Target: CheW-like domain-containing protein from Bacillota

Target sequence: MDYIGTTEEAKKQYIVVKIGSEQYGIDISYIDNIVRMQKITRVPTSQFYFKGVINLRGEVIPVMSIRRKMGLEDDVYTGASRIIILKFEQKDALGIVVDEVKEVINLGSDEIDKLSHSSREAKEMFINGIGKNGDELVSLFDINAIIDEHETI

Starting minibinder sequence: NLVKVDVEIEKEPNKVTIRLKSKKSGNIVIIVLHYINDKKILLGLSLNMKSFEAILFKDLEIAKKAFDKMYEEVLELMQQGKDDEIPKYFQ

Computed backbone of the complex, before any changes:
């Protein structure tokens, strides 16, 4: 690639993933790795959405189920399933399971409709925008809401 | 001797895509180098249009070297008819 860098601050980049029958965008700035499913070692936990841990190149990484956190049916792993490793400032890495990773898209501000007043449905609590990907709509995850550490849960 | 492999390269401002197609097996490998910023470069691979795998790099020049090396190794494996060895790059 002959990159020029961004000539402007115009566009945000998202990875489009499939979870259930719907597609979601994850802000690529949070993503550290995207790996194939591997054996997840169960650990005792009070948090119902944790699946366990994986060992990735010597690092022990907790893995959570987005499906469980959103109130969907539990994960069914296939050859398309992936673990996305998220890295946050001042926090350890976290893996999330998705049904498929489809593509990376670029969205300008005119292609994103922000959601300020969503309904009370559980899955909508984790969405902060709707992206326009050509003729398709992509629900944009609020990553901070997904990983929110309301400590006792 | 060697398997013929069609190679297509597409360059965009923040992304380089190499598409390799084996004339023998029909397998399609897509290798992508995706620039996000100076400290975040994504190197990804998809086999037969299946779900993507990727590794993050923190240095563009290191990512470019890894991308070039991966392309060379994948091409060589496909030319040798060893397509089944490609997925091991992301273990």
């Amino acid at each position: 690639m002959d990159y020029i860098g961004t000539t402007e601050e115009a566009k945000k980049q998202y990875i489009v993933v499939k979870i259930g029958s719907e597609q979601y965008g994850i802000d690529i700035s949070y993503i550290d790795n995207i790996v194939r499913m591997q054996k997840i070692t169960r650990v005792p936990t009070s948090q119902f959405y944790f699946k366990g841990v994986i060992n990735l190149r010597g690092e022990v990484i907790p893995v959570m189920s987005i499906r469980r956190k959103m109130g969907l049916e539990d994960d069914v792993y296939t050859g398309a399933s992936r673990i996305i490793i998220l890295k946050f400032e001042q926090k350890d890495a976290l893996g999330i399971v998705v049904d498929e990773v489809k593509e990376v898209i670029n969205l300008g501000s005119d292609e994103i409709d922000k959601l300020s007043h969503s309904s009370r449905e559980a899955k909508e609590m984790f969405i902060n925008g709707i992206g326009k990907n050509g003729d398709e709509l992509v629900s944009l995850f609020d990553i901070n809401a997904i990983i929110d550490e309301h400590e006792t849960i | 001797n060697l398997v013929k492999v069609d190679v297509e390269i597409e360059k965009e401002p923040n992304k380089v895509t190499i598409r390799l197609k084996s004339k023998k097996s029909g397998n399609i490998v897509i290798i992508v180098l995706h620039y996000i910023n100076d400290k975040k470069i994504l190197l990804g691979l998809s086999l037969n249009m299946k779900s993507f795998e990727a590794i993050l790099f923190k240095d563009l020049e290191i990512a470019k070297k890894a991308f070039d090396k991966m392309y060379e190794e994948v091409l060589e494996l496909m030319q040798q008819g060893k397509d089944d060895e490609i997925p091991k790059y992301f273990q």

All structures and rankings here came from computational predictions of the interface, not from measurements of binding.

## Mutant 1: M49G+F52V

In the starting binder, loop residue M49 had no consistent target contact. F52, on strand 5, lay against target V101 and made backbone hydrogen bonds to V101 and R82. The mutant ranked far higher than the start and became the running best.

The binder shifted, and the G49 backbone hydrogen-bonded to target K102, while V52 kept only the bond to R82. Binder K40, S51 and A54 gained contacts with target I28, E100 and V101, respectively, while H34 lost its hydrogen bond to target Q13 and S51 left target A80. A flexible loop and a smaller side chain may have let the strand settle differently, but neither mutation was tested alone.

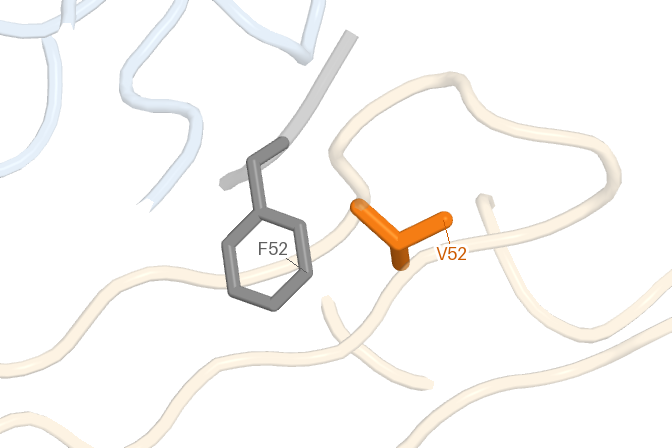
F52V, with the old binder laid onto the new pose, the old side chain gray and the new one orange; target residues, blue in other close-ups, are too distant to appear. Only one of the repeated predictions is pictured each time, with dashes for its possible hydrogen bonds; the text counts only contacts that most of the models share.

## Mutant 2: L42F+S51W

Binder L42, on strand 4, touched target V104. S51, on strand 5, rested against target E100 and hydrogen-bonded to it and to the V101 backbone. This pair was expected to help and was carried forward as the running best.

The pose moved again, and F42 covered target I34, V101, E103 and V104. W51 kept the backbone bond to E100 and lay along target E100, K102 and E103, while binder G49 lost its bond to K102. The phenyl ring probably filled a largely hydrophobic patch more fully than leucine, although this comparison did not separate the mutations.

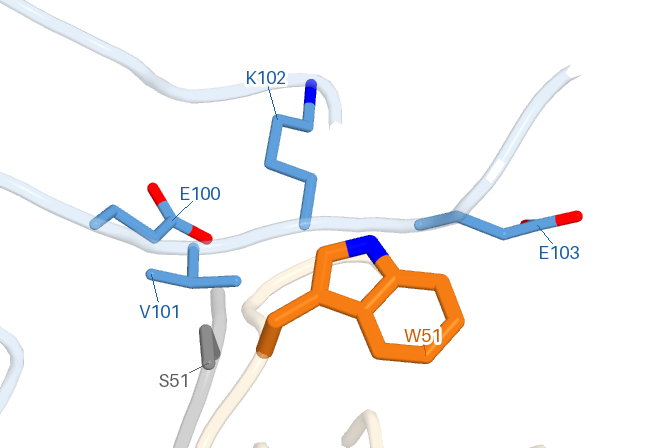
S51W beside target E100, V101, K102 and E103.

## Mutant 3: K15N+L56K

On binder strand 2, K15 formed a salt bridge with target E103, and on strand 5, L56 leaned on target I34. Replacing both ranked far lower than the running best.

The binder could not be placed reliably, so its new contacts were unknown. Losing a charge pair could have contributed, as could putting a charged lysine against a hydrophobic isoleucine.

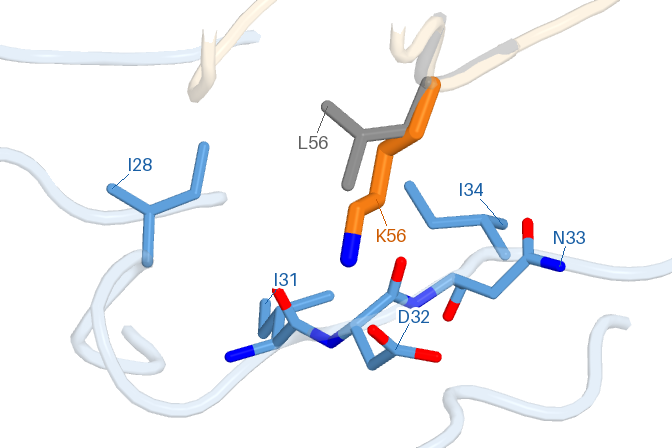
L56K, overlaid on the earlier pose, near target I28 and I31 to I34.

## Mutant 4: F42L+K58D

Binder F42 spanned target I34, V101, E103 and V104, while K58, on strand 5, paired with target D32. These mutations were expected to hurt greatly and were dropped.

No dependable pose emerged. Returning to leucine presumably reduced hydrophobic coverage, and aspartate would have brought a negative charge toward target D32.

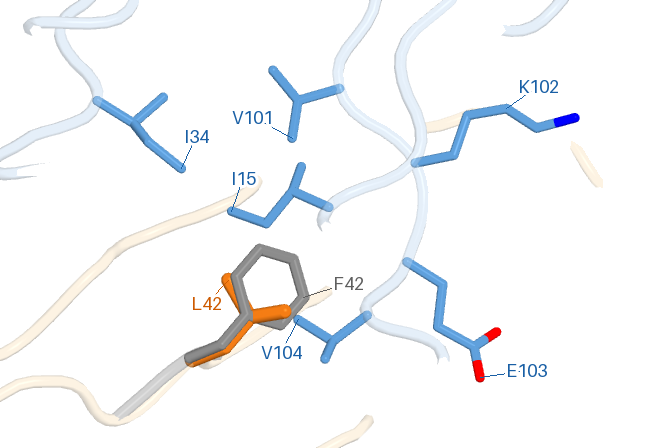
F42L on the earlier pose, with target I15, I34 and V101 to V104.

## Mutant 5: L56Y+F90L

The binder's L56 contacted target I34, and its F90, in helix 2, hydrogen-bonded through the backbone to target R36. The mutant ranked far below the running best.

Its position on the target was uncertain. Tyrosine may have been too bulky beside I34. Leucine can make the same backbone bond as phenylalanine, so any harm from F90L was probably indirect, perhaps through helix packing.

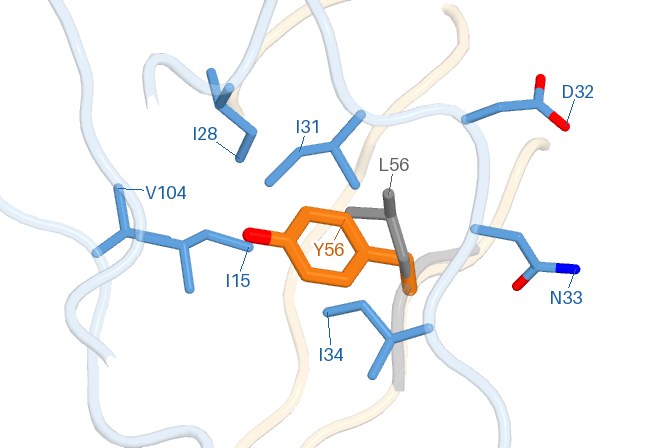
L56Y superimposed on the earlier pose, among target residues including I28, I31 and I34.

## Mutant 6: E53R+L56Y

Binder E53, on strand 5, made salt bridges with target R36 and R82, and L56 sat against target I34. A far lower rank left the running best unchanged.

The prediction did not settle on an arrangement. An arginine facing the target's arginines would probably be repelled, but L56Y also appeared in mutant 5, so the charge reversal could not take sole blame.

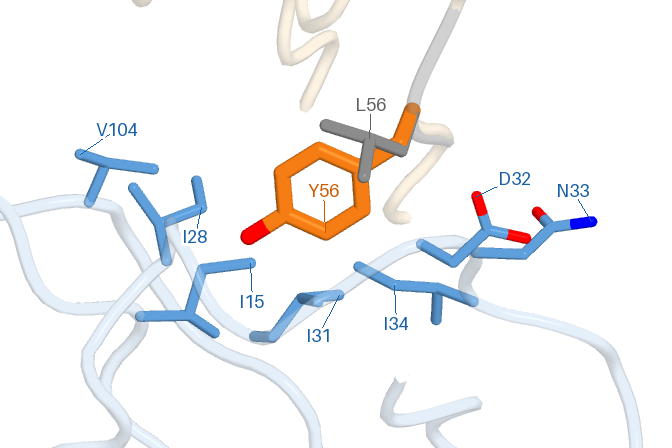
L56Y from this mutant, set on the earlier pose near target I15, I28, I31 to I34 and V104.

## Mutant 7: K40E+F42I

Both mutations fell on binder strand 4, where K40 hydrogen-bonded to the backbone of target I28, S29 and I31, and F42 covered the patch around target I34 and V104. Together they were expected to hurt severely.

There was no trustworthy pose to inspect. Lysine can donate hydrogen bonds to backbone carbonyls, which a charged glutamate cannot, and isoleucine lacks the broad face of a ring. Either loss could have mattered.

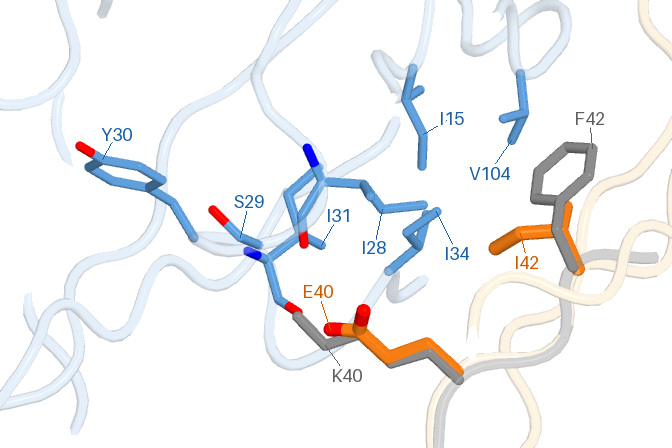
K40E+F42I on the earlier pose, with target I15, I28 to I31, I34 and V104.

## Mutant 8: K40V+Q91M

Binder K40 held the target backbone at I28, S29 and I31, whereas the binder's terminal Q91 only grazed target R36. This mutant ranked far lower and was set aside.

The modelled placement was unreliable. Valine is short and has no side-chain donor, making K40V the likelier cause, though Q91M was not ruled out.

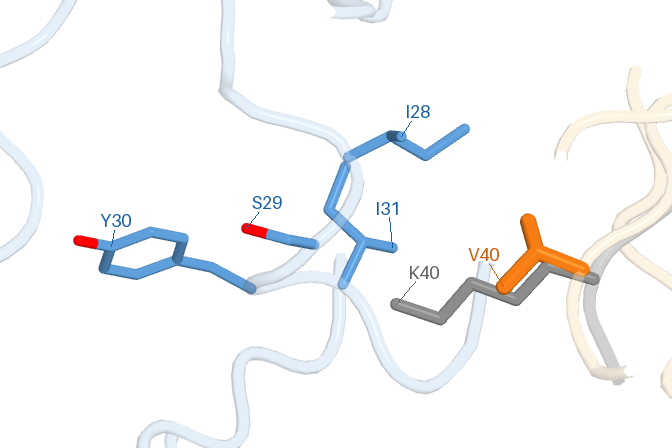
K40V overlaid on the earlier pose beside target I28, S29, Y30 and I31.

## Mutant 9: K40R+E53G

The binder's K40 bonded to the target backbone around S29, and its E53 bridged target R36 and R82. Changing them was expected to hurt badly, and the running best stood.

No convincing complex was predicted. Glycine could not form the salt bridges and may have loosened strand 5. Arginine preserved the charge at position 40 in a different shape, and whether it would be tolerated alone remained open.

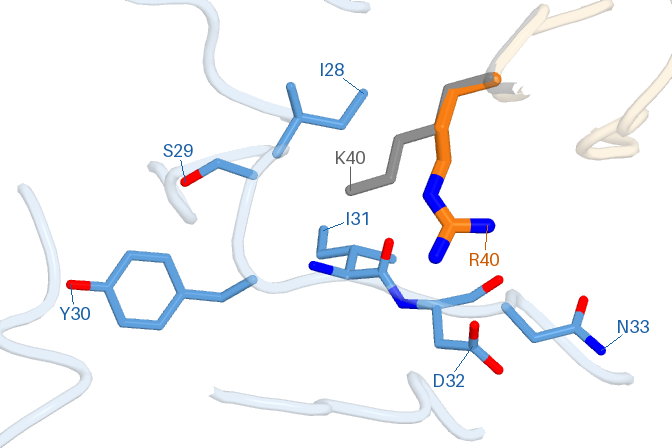
K40R placed on the earlier pose, alongside target I28 to N33.

## Mutant 10: I36T+L56E

I36, on binder strand 3, touched target Q13 and I28, while binder L56 met target I34. The result ranked far below the running best.

The pose was too uncertain to yield contacts. Both mutations put polar groups where hydrophobic side chains had met target isoleucines, which plausibly made those surfaces costlier to bury.

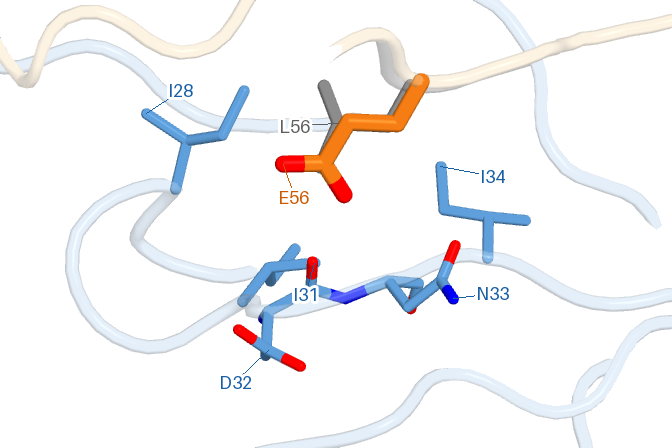
L56E on the earlier pose, with target I28, I31, D32, N33 and I34.

## Mutant 11: K15N+K40A

Binder K15 paired with target E103, and binder K40 reached the backbone of target I28, S29 and I31. Removing both lysines was expected to hurt substantially, so neither mutation was kept.

The binder found no well-defined position. Alanine could not supply the side-chain hydrogen bonds, a likely cost. However, K15N was also present in mutant 3, so losing its salt bridge may have mattered too.

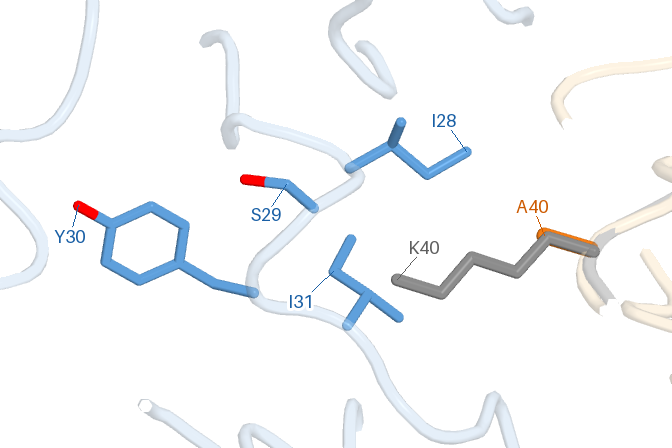
K40A superimposed on the earlier pose next to target I28 to I31.

## Mutant 12: W51G+A54F

On binder strand 5, W51 lay along target E100, K102 and E103, and A54 touched target V101. The mutant ranked about level with the running best and did not replace it.

In a shifted pose, G51 retained the backbone bond to target E100, and F54 reached target I15, I34 and V101 to V104. Binder G49 regained its bond to target K102, but K40 lost target S29, and F42 lost target V101 and E103. The new ring seemed partly to take over surface from F42, so gains and losses may have cancelled.

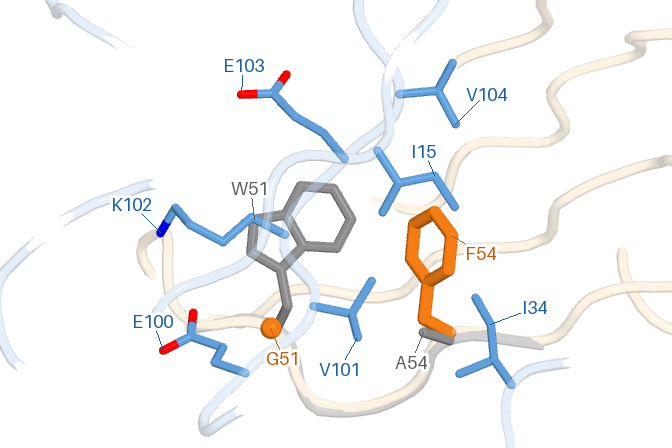
W51G+A54F with target I15, I34 and E100 to V104.

## Mutant 13: N14Q+K58S

Binder loop residue N14 had no lasting target contact, while K58 formed a salt bridge with target D32. The pair ranked lower and was not retained.

Neither new residue engaged the target consistently. Binder P13 gained contact with target N106 and H34 bonded to target Q13, while F42 lost target V101. The missing salt bridge was the simplest explanation, consistent with mutant 4.

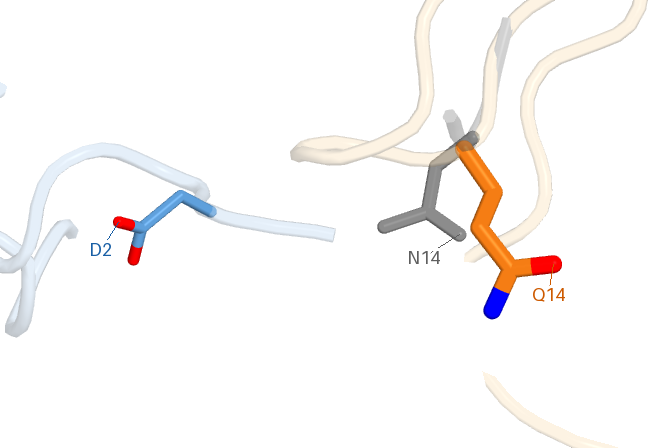
N14Q and target D2.

## Mutant 14: I36R+A54G

The binder's I36 rested on target Q13 and I28, and its A54 on target V101. This combination was expected to hurt heavily, leaving the running best in place.

No credible pose was obtained. Arginine may have been too long and too charged for the surface near I28, while glycine removed a packing methyl group and generally destabilizes strands.

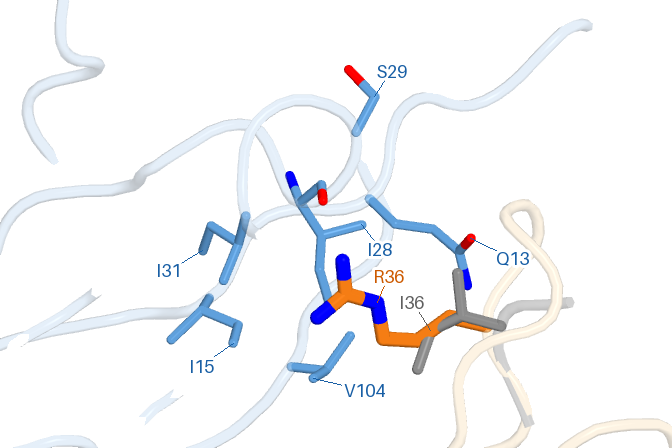
I36R laid onto the earlier pose, among target residues including Q13, I28 and V104.

## Mutant 15: N14H+E53Q

Binder N14 lacked a regular target partner, whereas E53 paired with target R36 and R82. The mutant ranked far lower and was discarded.

H14 likewise found no regular partner, and Q53 only brushed the arginines. Glutamine is about the size of glutamate but neutral, so this suggested that position 53 needed its negative charge, in line with mutants 6 and 9. An effect of N14H could not be excluded.

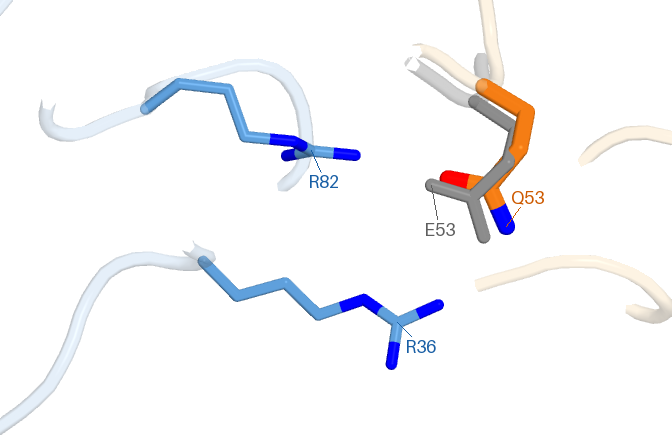
E53Q with target R36 and R82.

## Mutant 16: K50M+A54Y

On binder strand 5, K50 made only glancing contact with target A80 and E100, and A54 sat against target V101. The mutations were expected to hurt a great deal and were not carried forward.

The resulting pose was doubtful. Bulk alone was a poor explanation, since phenylalanine fitted at position 54 in mutant 12. The tyrosine hydroxyl, the retained W51 or K50M might have made the difference.

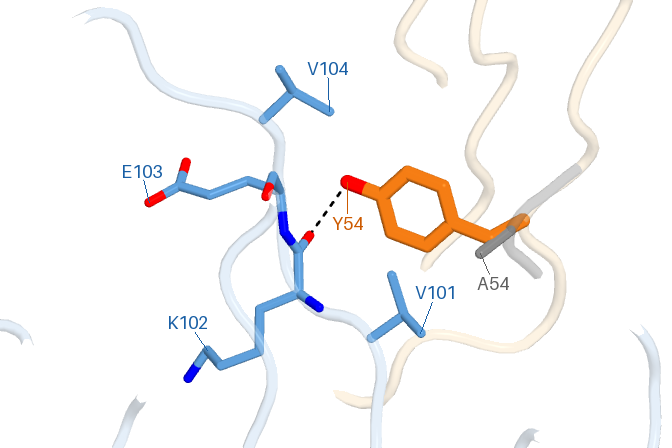
A54Y near target V101, K102, E103 and V104.

## Mutant 17: P13K+W51S

Binder P13, in a loop, made no persistent target contact. W51 lay against target E100, K102 and E103, with a backbone bond to E100. This mutant ranked higher and became the running best.

S51 kept the E100 contacts and restored the hydrogen bond to the target V101 backbone, and binder G49 again bonded to target K102. K13 had no stable contact. Serine may have suited this polar edge better than tryptophan, which would point to L42F as the useful part of mutant 2, although P13K could have contributed indirectly.

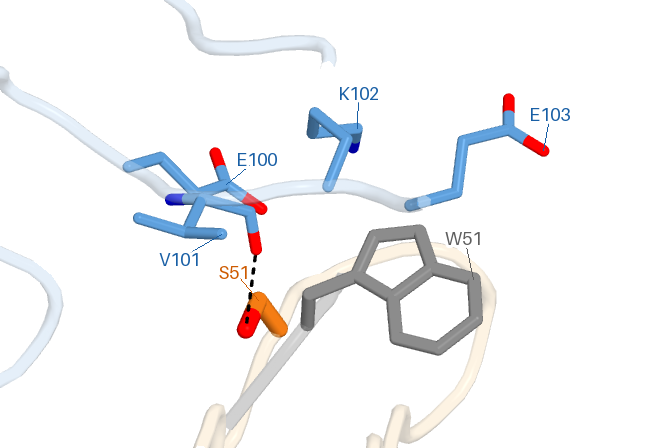
W51S beside target E100, V101, K102 and E103.

## What the predictions favored

Mutant 17 was the best design overall. It carried P13K+L42F+M49G+F52V, ranked far higher than the start and had a confidently predicted interface.

Final sequence: NLVKVDVEIEKEKNKVTIRLKSKKSGNIVIIVLHYINDKKIFLGLSLNGKSVEAILFKDLEIAKKAFDKMYEEVLELMQQGKDDEIPKYFQ

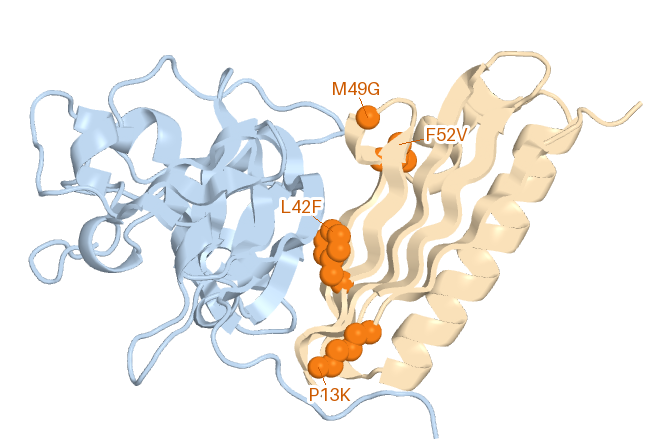
The final complex, with the target pale blue, the binder pale orange and side chains that differ from the start as orange spheres.

The predictions favored a hydrophobic center, with binder F42 over target I34, V101, E103 and V104. Around it, binder I36 met target I28 and V104, H34 met V104, A54 met V101, and L56 met I34. Small residues at binder positions 49, 51 and 52 went with backbone hydrogen bonds to target K102, E100 and R82, respectively, and serine at 51 added a bond to V101.

They also favored matched polar partners: lysine at binder position 40 for the backbone of target I28, S29 and I31, glutamate at 53 for target R36 and R82, and lysine at 58 for target D32. The backbone of binder F90 also bonded to R36.

Because mutations came in pairs, advice on single positions remained an inference. The rankings argued against replacing binder K40, neutralizing or reversing E53 or K58, shrinking F42, or putting polar or charged residues at 36 and 56. K15N and L56Y appeared only in mutants that ranked far lower, and large aromatic side chains at 51 or 54 offered no clear predicted advantage.